Antibody substitutions against an ester cyclase

Target, an ester cyclase from Katanobacteria: MEPEKLKGIIRSYIEAINKNDPRALDGFFAPNLRTHTLPTGYPRGTEGLKTLISTYQKAFTNFKLKVDDIITEGDTVVVLWSATGKHTDDFMGARATGSALSIAGCSVYKISRDGKITDHWNFINQLDVLKQLGVDVEELQRMPAFA

Starting antibody Fv, numbered sequentially along its heavy (H:) and light (L:) chains: VH: EVQLQQSGPELVKPGASVKMSCKASGYIIMWYEMHWVKQKPGQGLEWIGYINPFYGKIKYNEKFKGKATLTSDKSSSTAYMELSSLTSEDSAVYYCARSSTMSYWGQGTLVTVSA VL: DIVMTQSPATLSVTPGDRVSLSCRASQSVEDALHWYRQKSHESPRLLIKYAEYLESGIPSRFSGSGSGSDFTLSINSVEPEDVGVYYCQNDYNGPTTFGSGTKLEIK

A model of the two together, with the target as the first chain:
Amino acid sequence: MEPEKLKGIIRSYIEAINKNDPRALDGFFAPNLRTHTLPTGYPRGTEGLKTLISTYQKAFTNFKLKVDDIITEGDTVVVLWSATGKHTDDFMGARATGSALSIAGCSVYKISRDGKITDHWNFINQLDVLKQLGVDVEELQRMPAFA
Amino acid sequence: EVQLQQSGPELVKPGASVKMSCKASGYIIMWYEMHWVKQKPGQGLEWIGYINPFYGKIKYNEKFKGKATLTSDKSSSTAYMELSSLTSEDSAVYYCARSSTMSYWGQGTLVTVSA
Amino acid sequence: DIVMTQSPATLSVTPGDRVSLSCRASQSVEDALHWYRQKSHESPRLLIKYAEYLESGIPSRFSGSGSGSDFTLSINSVEPEDVGVYYCQNDYNGPTTFGSGTKLEIK
């Protein structure tokens, strides 16, 4: 598949996330989506990825992803992104703070010949997220539940 | 899809204890605080406390220290509240509510303390 | 403890009216102020979080404003289903506290 077509699929997917409607994500995933970086306790595959997206959207009012760059190699697409929102509900143990969130990260996708996402990785600076949400990083390092 | 299903009504005698449950589904219980709120018939809402299963932190309203005990069981996705040394002042509906903004509420458990 | 004072205690209105409910905190809570509605024989339901952010699924006729110690919940055109008791709640440092409520009636 041409690089511009692969990029187009992922841009459409990011736009679907920004609609803040889980049904807008239907049709982007292969049946056996492999999810490689979901937090402990999340379901695998499509269910888990939708749960992760919903977790962000619920915790952060006006949650928006912005594509900063997209790179392709073969069937692999790498997205450098930034995200903003307001922390208005609990997020992964951090109680709501009312604080503005501004973070950057990287997502990696593999795309099948029929244009479906088959694999997903997501990488963020988790300590920066927790710091912005006012979580005491020293207390987390002492607590077994965080690991 | 988030649901909080509370245990059924309780009729208990003064001086006894009661333990009620709040079973969570549709989300990862470890990521969210669980709050408990008291409402006497025809009256307002009174915050009892919360448990944060991520940190293992429990916080009580001072008025309920010694009266209420909050616990949770991650394997069954259930939060519990025990009320001890019951008096008629403890007759109320008790709600569980998820997260610091209490964005989802259970249906309530009616406790009636009767001699 | 931060005391939350709501006024009026009871508000009787006609469908279609614009109404405002007041909540005052005994000290600043910044924007950590939330609004709930409880219909008769039902659980409370979150309407507005952090003073102004409408919870998902709540009709757009509801809005919130204020910061610090003075907050307002507005309904721009009251509907019969809006009958109930409205509570404000602070989530600022220390114990969480609720206001005494404003009862909204249709008549």
């Amino acid at each position: 598949m041409e690089p511009e077509k692969l990029k187009g699929i992922i841009r459409s997917y990011i736009e679907a996330i920004n609609k803040n409607d889980p049904r807008a994500l239907d049709g982007f995933f292969a049946p056996n989506l492999r999810t490689h970086t979901l937090p402990t306790g999340y379901p695998r595959g499509t269910e888990g990825l939708k749960t992760l997206i919903s977790t962000y959207q619920k915790a952060f009012t006006n949650f928006k992803l912005k594509v900063d760059d997209i790179i392709t190699e073969g069937d692999t697409v790498v997205v450098l992104w930034s995200a903003t929102g307001k922390h208005t509900d609990d997020f992964m143990g951090a109680r709501a703070t009312g604080s503005a969130l501004s973070i950057a990260g990287c997502s990696v996708y593999k795309i099948s010949r029929d244009g479906k996402i088959t694999d997903h990785w997501n990488f963020i600076n988790q300590l920066d997220v927790l710091k912005q949400l006012g979580v005491d990083v020293e207390e987390l390092q002492r607590m077994p539940a965080f690991a | 899809e988030v649901q909080l299903q509370q245990s059924g009504p309780e009729l208990v005698k003064p001086g006894a204890s009661v333990k009620m449950s709040c079973k969570a589904s549709g989300y990862i219980i470890m990521w969210y605080e669980m709050h408990w709120v008291k409402q006497k018939p025809g009256q307002g809402l009174e915050w009892i406390g919360y448990i944060n299963p991520f940190y293992g932190k429990i916080k009580y309203n001072e008025k309920f220290k010694g009266k209420a005990t909050l616990t949770s069981d991650k394997s069954s996705s259930t939060a519990y509240m025990e009320l001890s040394s019951l008096t008629s002042e403890d007759s109320a509906v008790y709600y569980c509510a998820r997260s610091s903004t209490m964005s989802y509420w259970g249906q309530g458990t009616l406790v009636t303390v009767s001699a | 403890d931060i005391v939350m004072t709501q006024s009026p205690a009871t508000l009787s209105v006609t469908p279609g009216d614009r109404v405002s409910l007041s909540c005052r905190a005994s000290q600043s809570v910044e924007d950590a102020l939330h609004w709930y509605r409880q219909k008769s024989h039902e659980s409370p339901r979150l309407l507005i979080k952090y003073a102004e952010y409408l919870e998902s699924g709540i009709p757009s006729r509801f809005s919130g404003s204020g910061s610090g110690s003075d907050f307002t919940l507005s309904i721009n055109s009251v509907e019969p289903e809006d009958v109930g008791v409205y509570y404000c709640q602070n989530d600022y440092n220390g114990p969480t506290t609720f206001g005494s409520g404003t009862k909204l009636e249709i008549k």

All structures and binding effects described here come from computation, not from measurement.

What does H:G56→N do in CDR-H2?

Prediction: Computed affinity stays about the same. The glycine only grazes target M143, while asparagine rests against target P144. This small added contact brings no clear benefit, and the starting design remains the baseline.

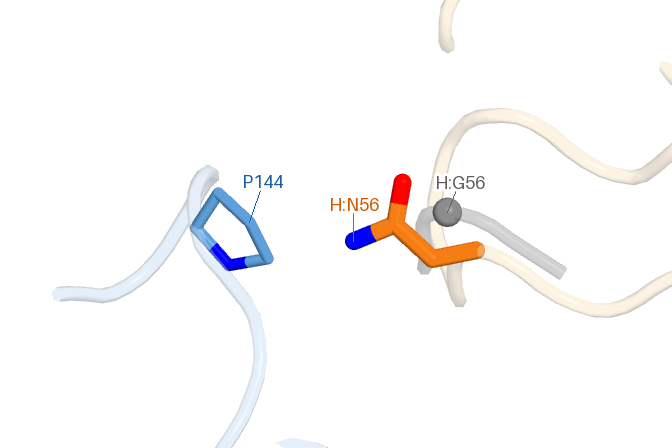
H:G56→N beside target P144, with the old side chain gray, the new one orange and the target blue. Only one of the repeated predictions is pictured each time, with dashes for its possible hydrogen bonds; the description keeps to bonds found in a majority of the models.

How does L:Y53→S fare in CDR-L2?

Prediction: Little changes in predicted affinity, so the baseline stands. Tyrosine lies against target T61 and K86, whereas serine keeps only T61. Elsewhere, H:W31 picks up contact with target P39. The ring seems dispensable.

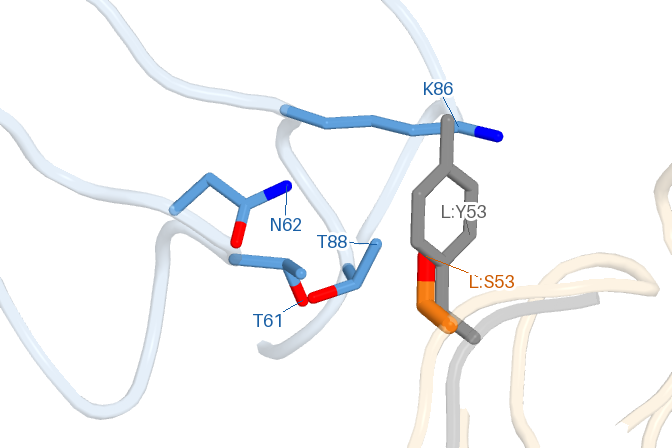
L:Y53→S with target T61, N62, K86 and T88.

What follows from L:E55→D, also in CDR-L2?

Prediction: Predicted affinity holds level, and the substitution is not kept. Glutamate has no consistent partner on the target, while the shorter aspartate forms a salt bridge with target K58. A new charge pair need not bring a gain.

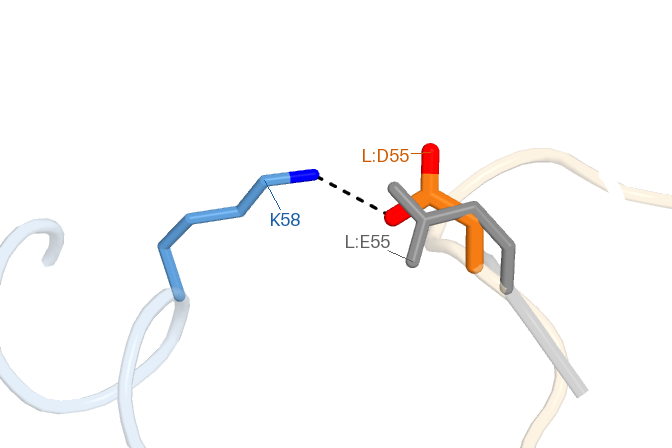
L:E55→D with target K58.

What happens with H:S103→D in CDR-H3?

Prediction: Predicted affinity rises, and this mutant becomes the baseline. Serine hydrogen-bonds to target D89, whereas aspartate forms a salt bridge with target K58. That attraction apparently outweighs the like charges now close together: H:D103 near target D89, and H:R98 near target K58.

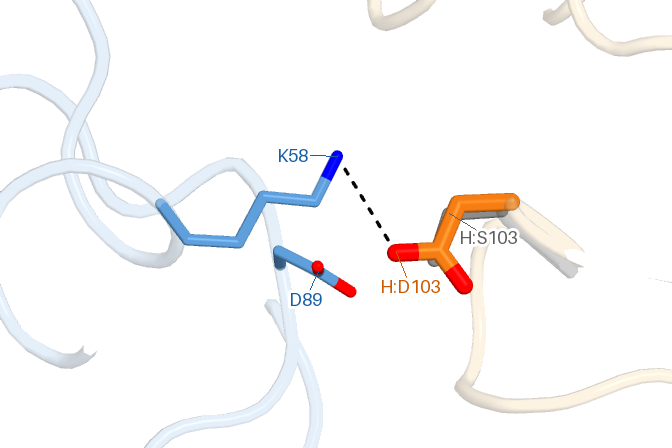
H:S103→D with target K58 and D89.

How does H:F54→D play out in CDR-H2?

Prediction: Modelled affinity falls, leaving the baseline unchanged. Phenylalanine covers target G93, M143 and P144, but aspartate touches only P144. H:N52 also loses its hydrogen bond to the target G93 backbone, although H:W31 gains contact with target T55. A short, charged side chain probably suits this nonpolar patch poorly.

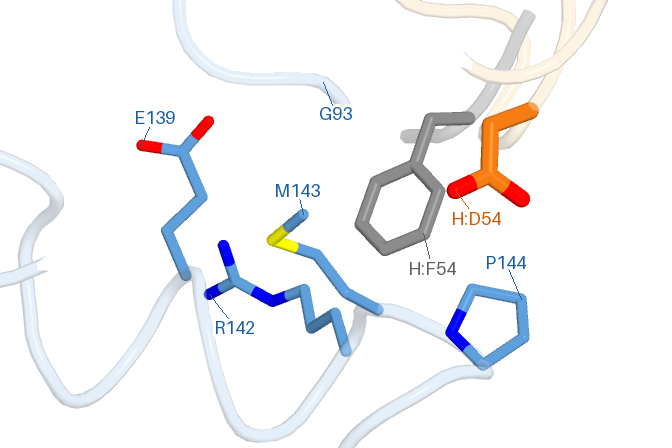
H:F54→D with target G93, M143 and P144.

What is the effect of H:T101→S in CDR-H3?

Prediction: The mutant rises in predicted affinity and takes over as the baseline. Serine keeps threonine's hydrogen bond to target D89, and the backbones of H:S101 and H:S100 now bond to D89 too. H:S100 gains contact with target A96 and H:Y50 with target R95, while L:Y50 loses its bond to the A96 backbone. Removing the methyl group may let the loop settle closer.

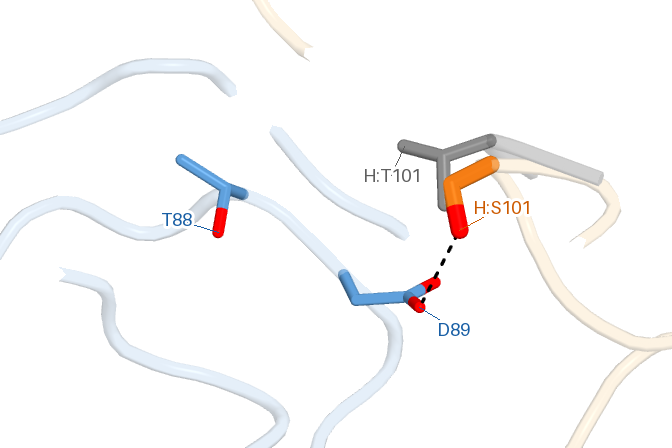
H:T101→S with target T88 and D89.

What about L:Y53→F?

Prediction: There is no real shift in computed affinity, and the baseline stays. Phenylalanine sits against target T61 and K86 just as tyrosine does, suggesting that the hydroxyl contributes little.

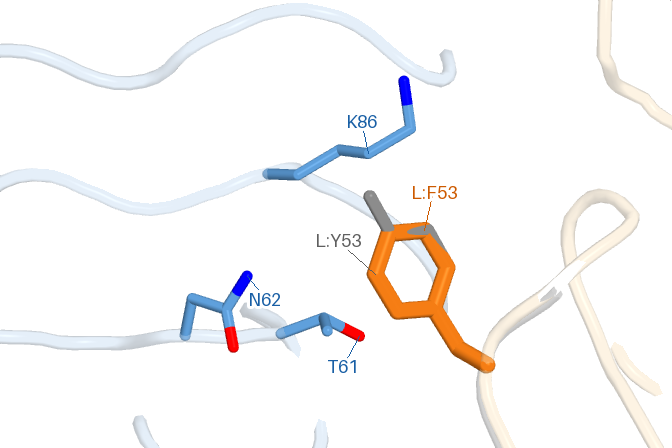
L:Y53→F with target T61, N62 and K86.

Where does H:D103→R lead?

Prediction: Predicted affinity falls sharply, so aspartate stays. Arginine trades the salt bridge with target K58 for one with target D89, and hydrogen-bonds to the K58 backbone. H:R98, H:S99 and H:S101 gain polar contacts as well, but H:S100 loses its hydrogen bonds to target D89 and D90. The long, positive side chain seems to disturb the loop's fit at a cost that the new bonds cannot repay.

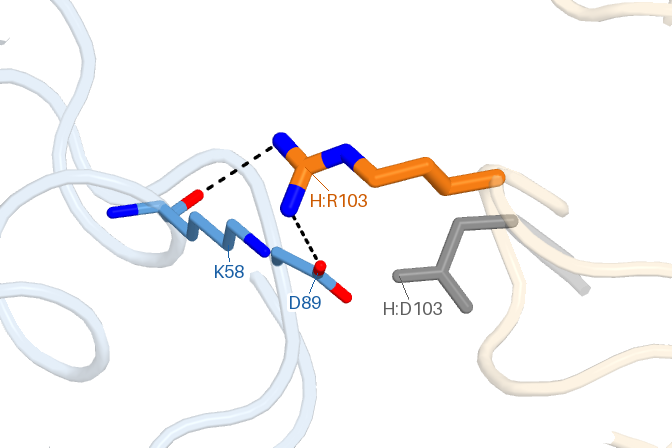
H:D103→R with target K58 and D89.

How does the design respond to H:S101→G?

Prediction: Computed affinity falls, and the baseline keeps serine. Where serine bonds to target D89 through both side chain and backbone, glycine scarcely reaches it. Neighbouring H:S100 also loses its backbone bond to D89 and its contact with target A96. The hydroxyl probably anchors the loop, and glycine's flexibility may loosen it further.

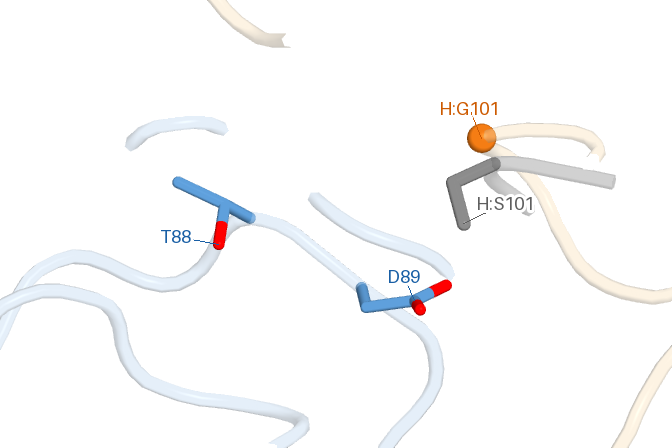
H:S101→G with target T88 and D89.

What comes of H:S99→Y in CDR-H3?

Prediction: A steep fall in predicted affinity leaves the baseline in place. Serine hydrogen-bonds to target D89 and nestles against target D90. Tyrosine's placement is too uncertain to assign contacts. The ring may simply be too large, though that is only an inference.

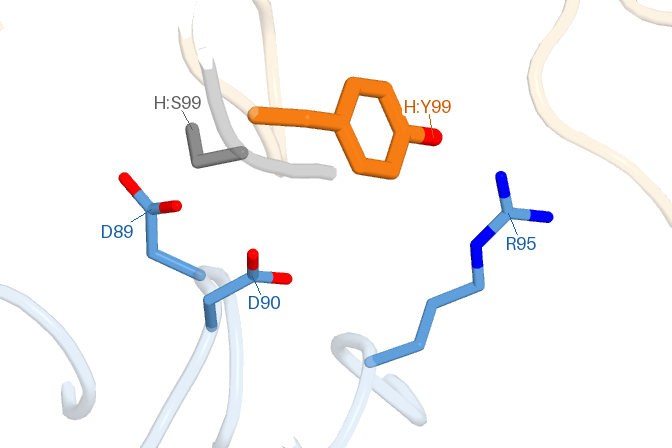
H:S99→Y with target D89, D90 and R95.

What does H:I28→N do in CDR-H1?

Prediction: Modelled affinity is essentially unchanged, and isoleucine is retained. It leans on target G41 and Y42, while asparagine makes no lasting contact. This packing appears to be worth little.

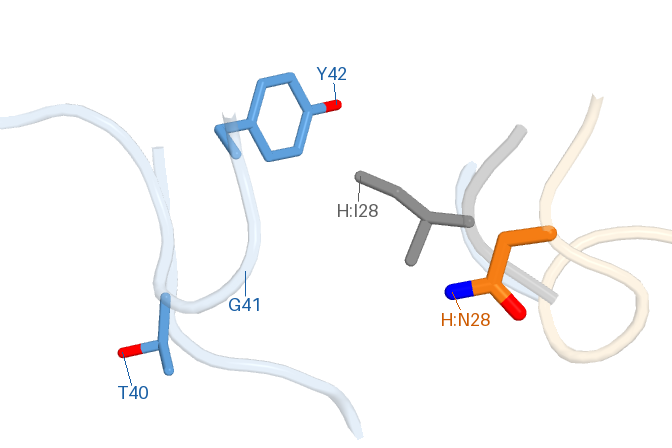
H:I28→N with target T40, G41 and Y42.

How does H:S100→D fare in CDR-H3?

Prediction: Predicted affinity falls, so the baseline stands. Aspartate preserves serine's backbone bonds to target D89 and D90 and its contacts with target A96. It also forms a salt bridge with target R95, while L:K49 gains one with D89. However, serine's side-chain hydrogen bond to D90 gives way to a close approach of negative charges, which likely cancels more than is gained.

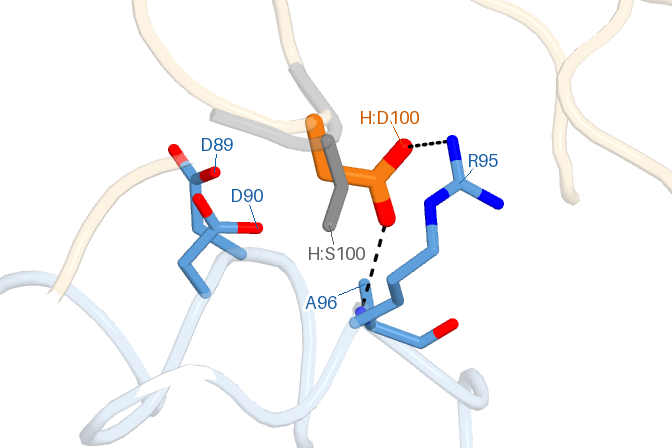
H:S100→D with target D89, D90, R95 and A96.

And H:S100→G?

Prediction: Computed affinity falls a long way, and serine remains. Its hydrogen bonds to target D89, D90 and A96 vanish, with glycine just brushing D90 and R95. H:S101 loses its backbone bond to D89, and H:F54 loses contact with target F146. Aspartate retains the backbone bonds and suffers less, which suggests that this side chain helps hold the loop's shape.

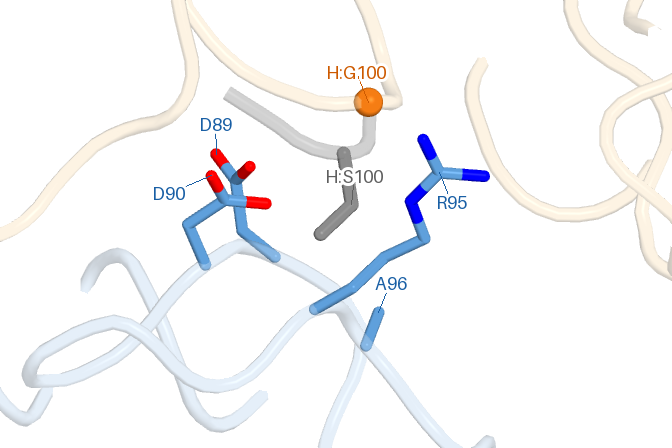
H:S100→G with target D89, D90, R95 and A96.

What happens with H:W31→D + H:F54→M, in CDR-H1 and CDR-H2?

Prediction: Together they give a rise in predicted affinity and become the baseline. H:D31 keeps tryptophan's contact with target M92 and its backbone bond to target G93, and adds a hydrogen bond to target Y42. H:M54 stays on target G93 and M143, exchanging phenylalanine's contacts with target A145 and F146 for P144. H:Y55 gains a hydrogen bond to the target M92 backbone. Both the new polar bonds and methionine's flexible, nonpolar chain could help, but neither substitution is tested alone, so neither can take the credit.

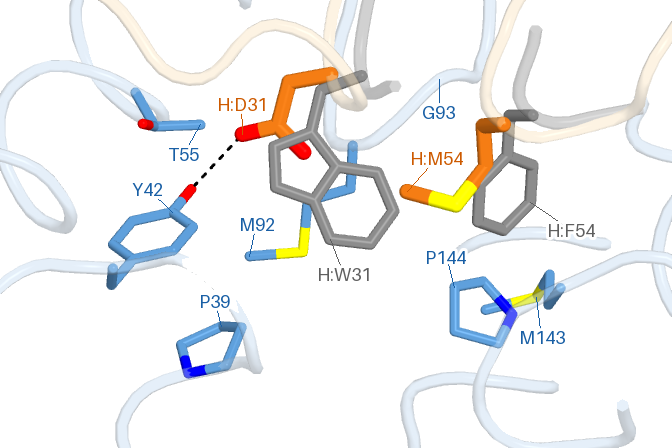
H:W31→D + H:F54→M with target Y42, M92, G93, M143 and P144.

What follows from H:D103→G?

Prediction: Modelled affinity falls heavily, and the baseline keeps aspartate. Its salt bridge and packing with target K58 disappear, and glycine finds no stable partner. H:S100 loses its backbone bond to target D89 and its contact with target A96, and L:K49 loses its bond to the K58 backbone. Relieving the repulsion with D89 does not compensate, perhaps because aspartate also steadies the loop.

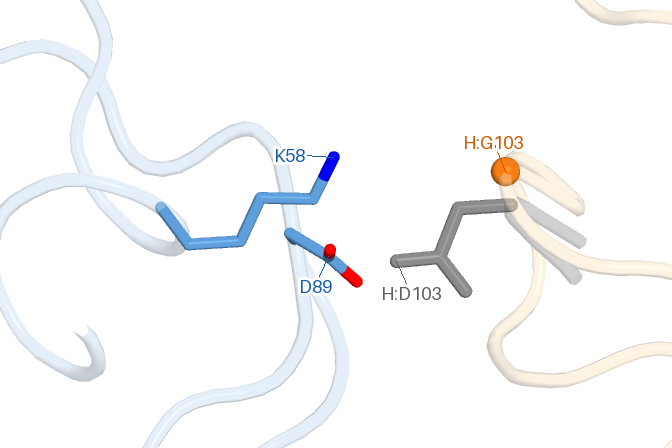
H:D103→G with target K58 and D89.

The best design overall carries H:W31→D + H:F54→M + H:T101→S + H:S103→D. Its predicted affinity is far above the starting design's, and its interface is modelled with confidence.

Final sequence: VH: EVQLQQSGPELVKPGASVKMSCKASGYIIMDYEMHWVKQKPGQGLEWIGYINPMYGKIKYNEKFKGKATLTSDKSSSTAYMELSSLTSEDSAVYYCARSSSMDYWGQGTLVTVSA VL: DIVMTQSPATLSVTPGDRVSLSCRASQSVEDALHWYRQKSHESPRLLIKYAEYLESGIPSRFSGSGSGSDFTLSINSVEPEDVGVYYCQNDYNGPTTFGSGTKLEIK

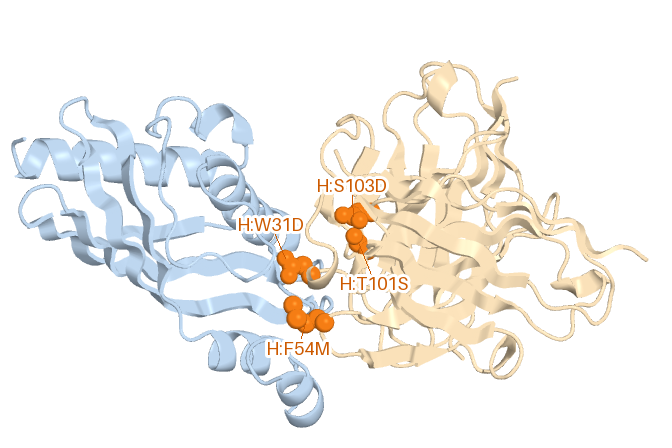
The final complex, with the target pale blue, the binder pale orange and side chains that differ from the start as orange spheres.

The predictions favor, above all, a CDR-H3 fitted closely to target D89 and D90. Small hydroxyl side chains suit this acidic loop, with serine the best residue tried at H:99, H:100 and H:101. At H:103 they favor aspartate, paired with target K58. H:54 appears to need a nonpolar side chain over target G93, M143 and P144, with methionine favored in combination with H:D31, which bonds to target Y42.

Around this core, H:E33 and L:D91 form salt bridges with target R95, L:D31 pairs with target K86, and L:Y50 and H:Y55 provide broad packing, though none of these is varied. H:28, H:56, L:53 and L:55 tolerate the substitutions tried without a predicted gain.

The predictions argue against glycine at H:100, H:101 or H:103, a bulky ring at H:99, aspartate at H:54 or H:100, and arginine at H:103. They favor preserving the CDR-H3 hydrogen bonds over adding salt bridges at their expense.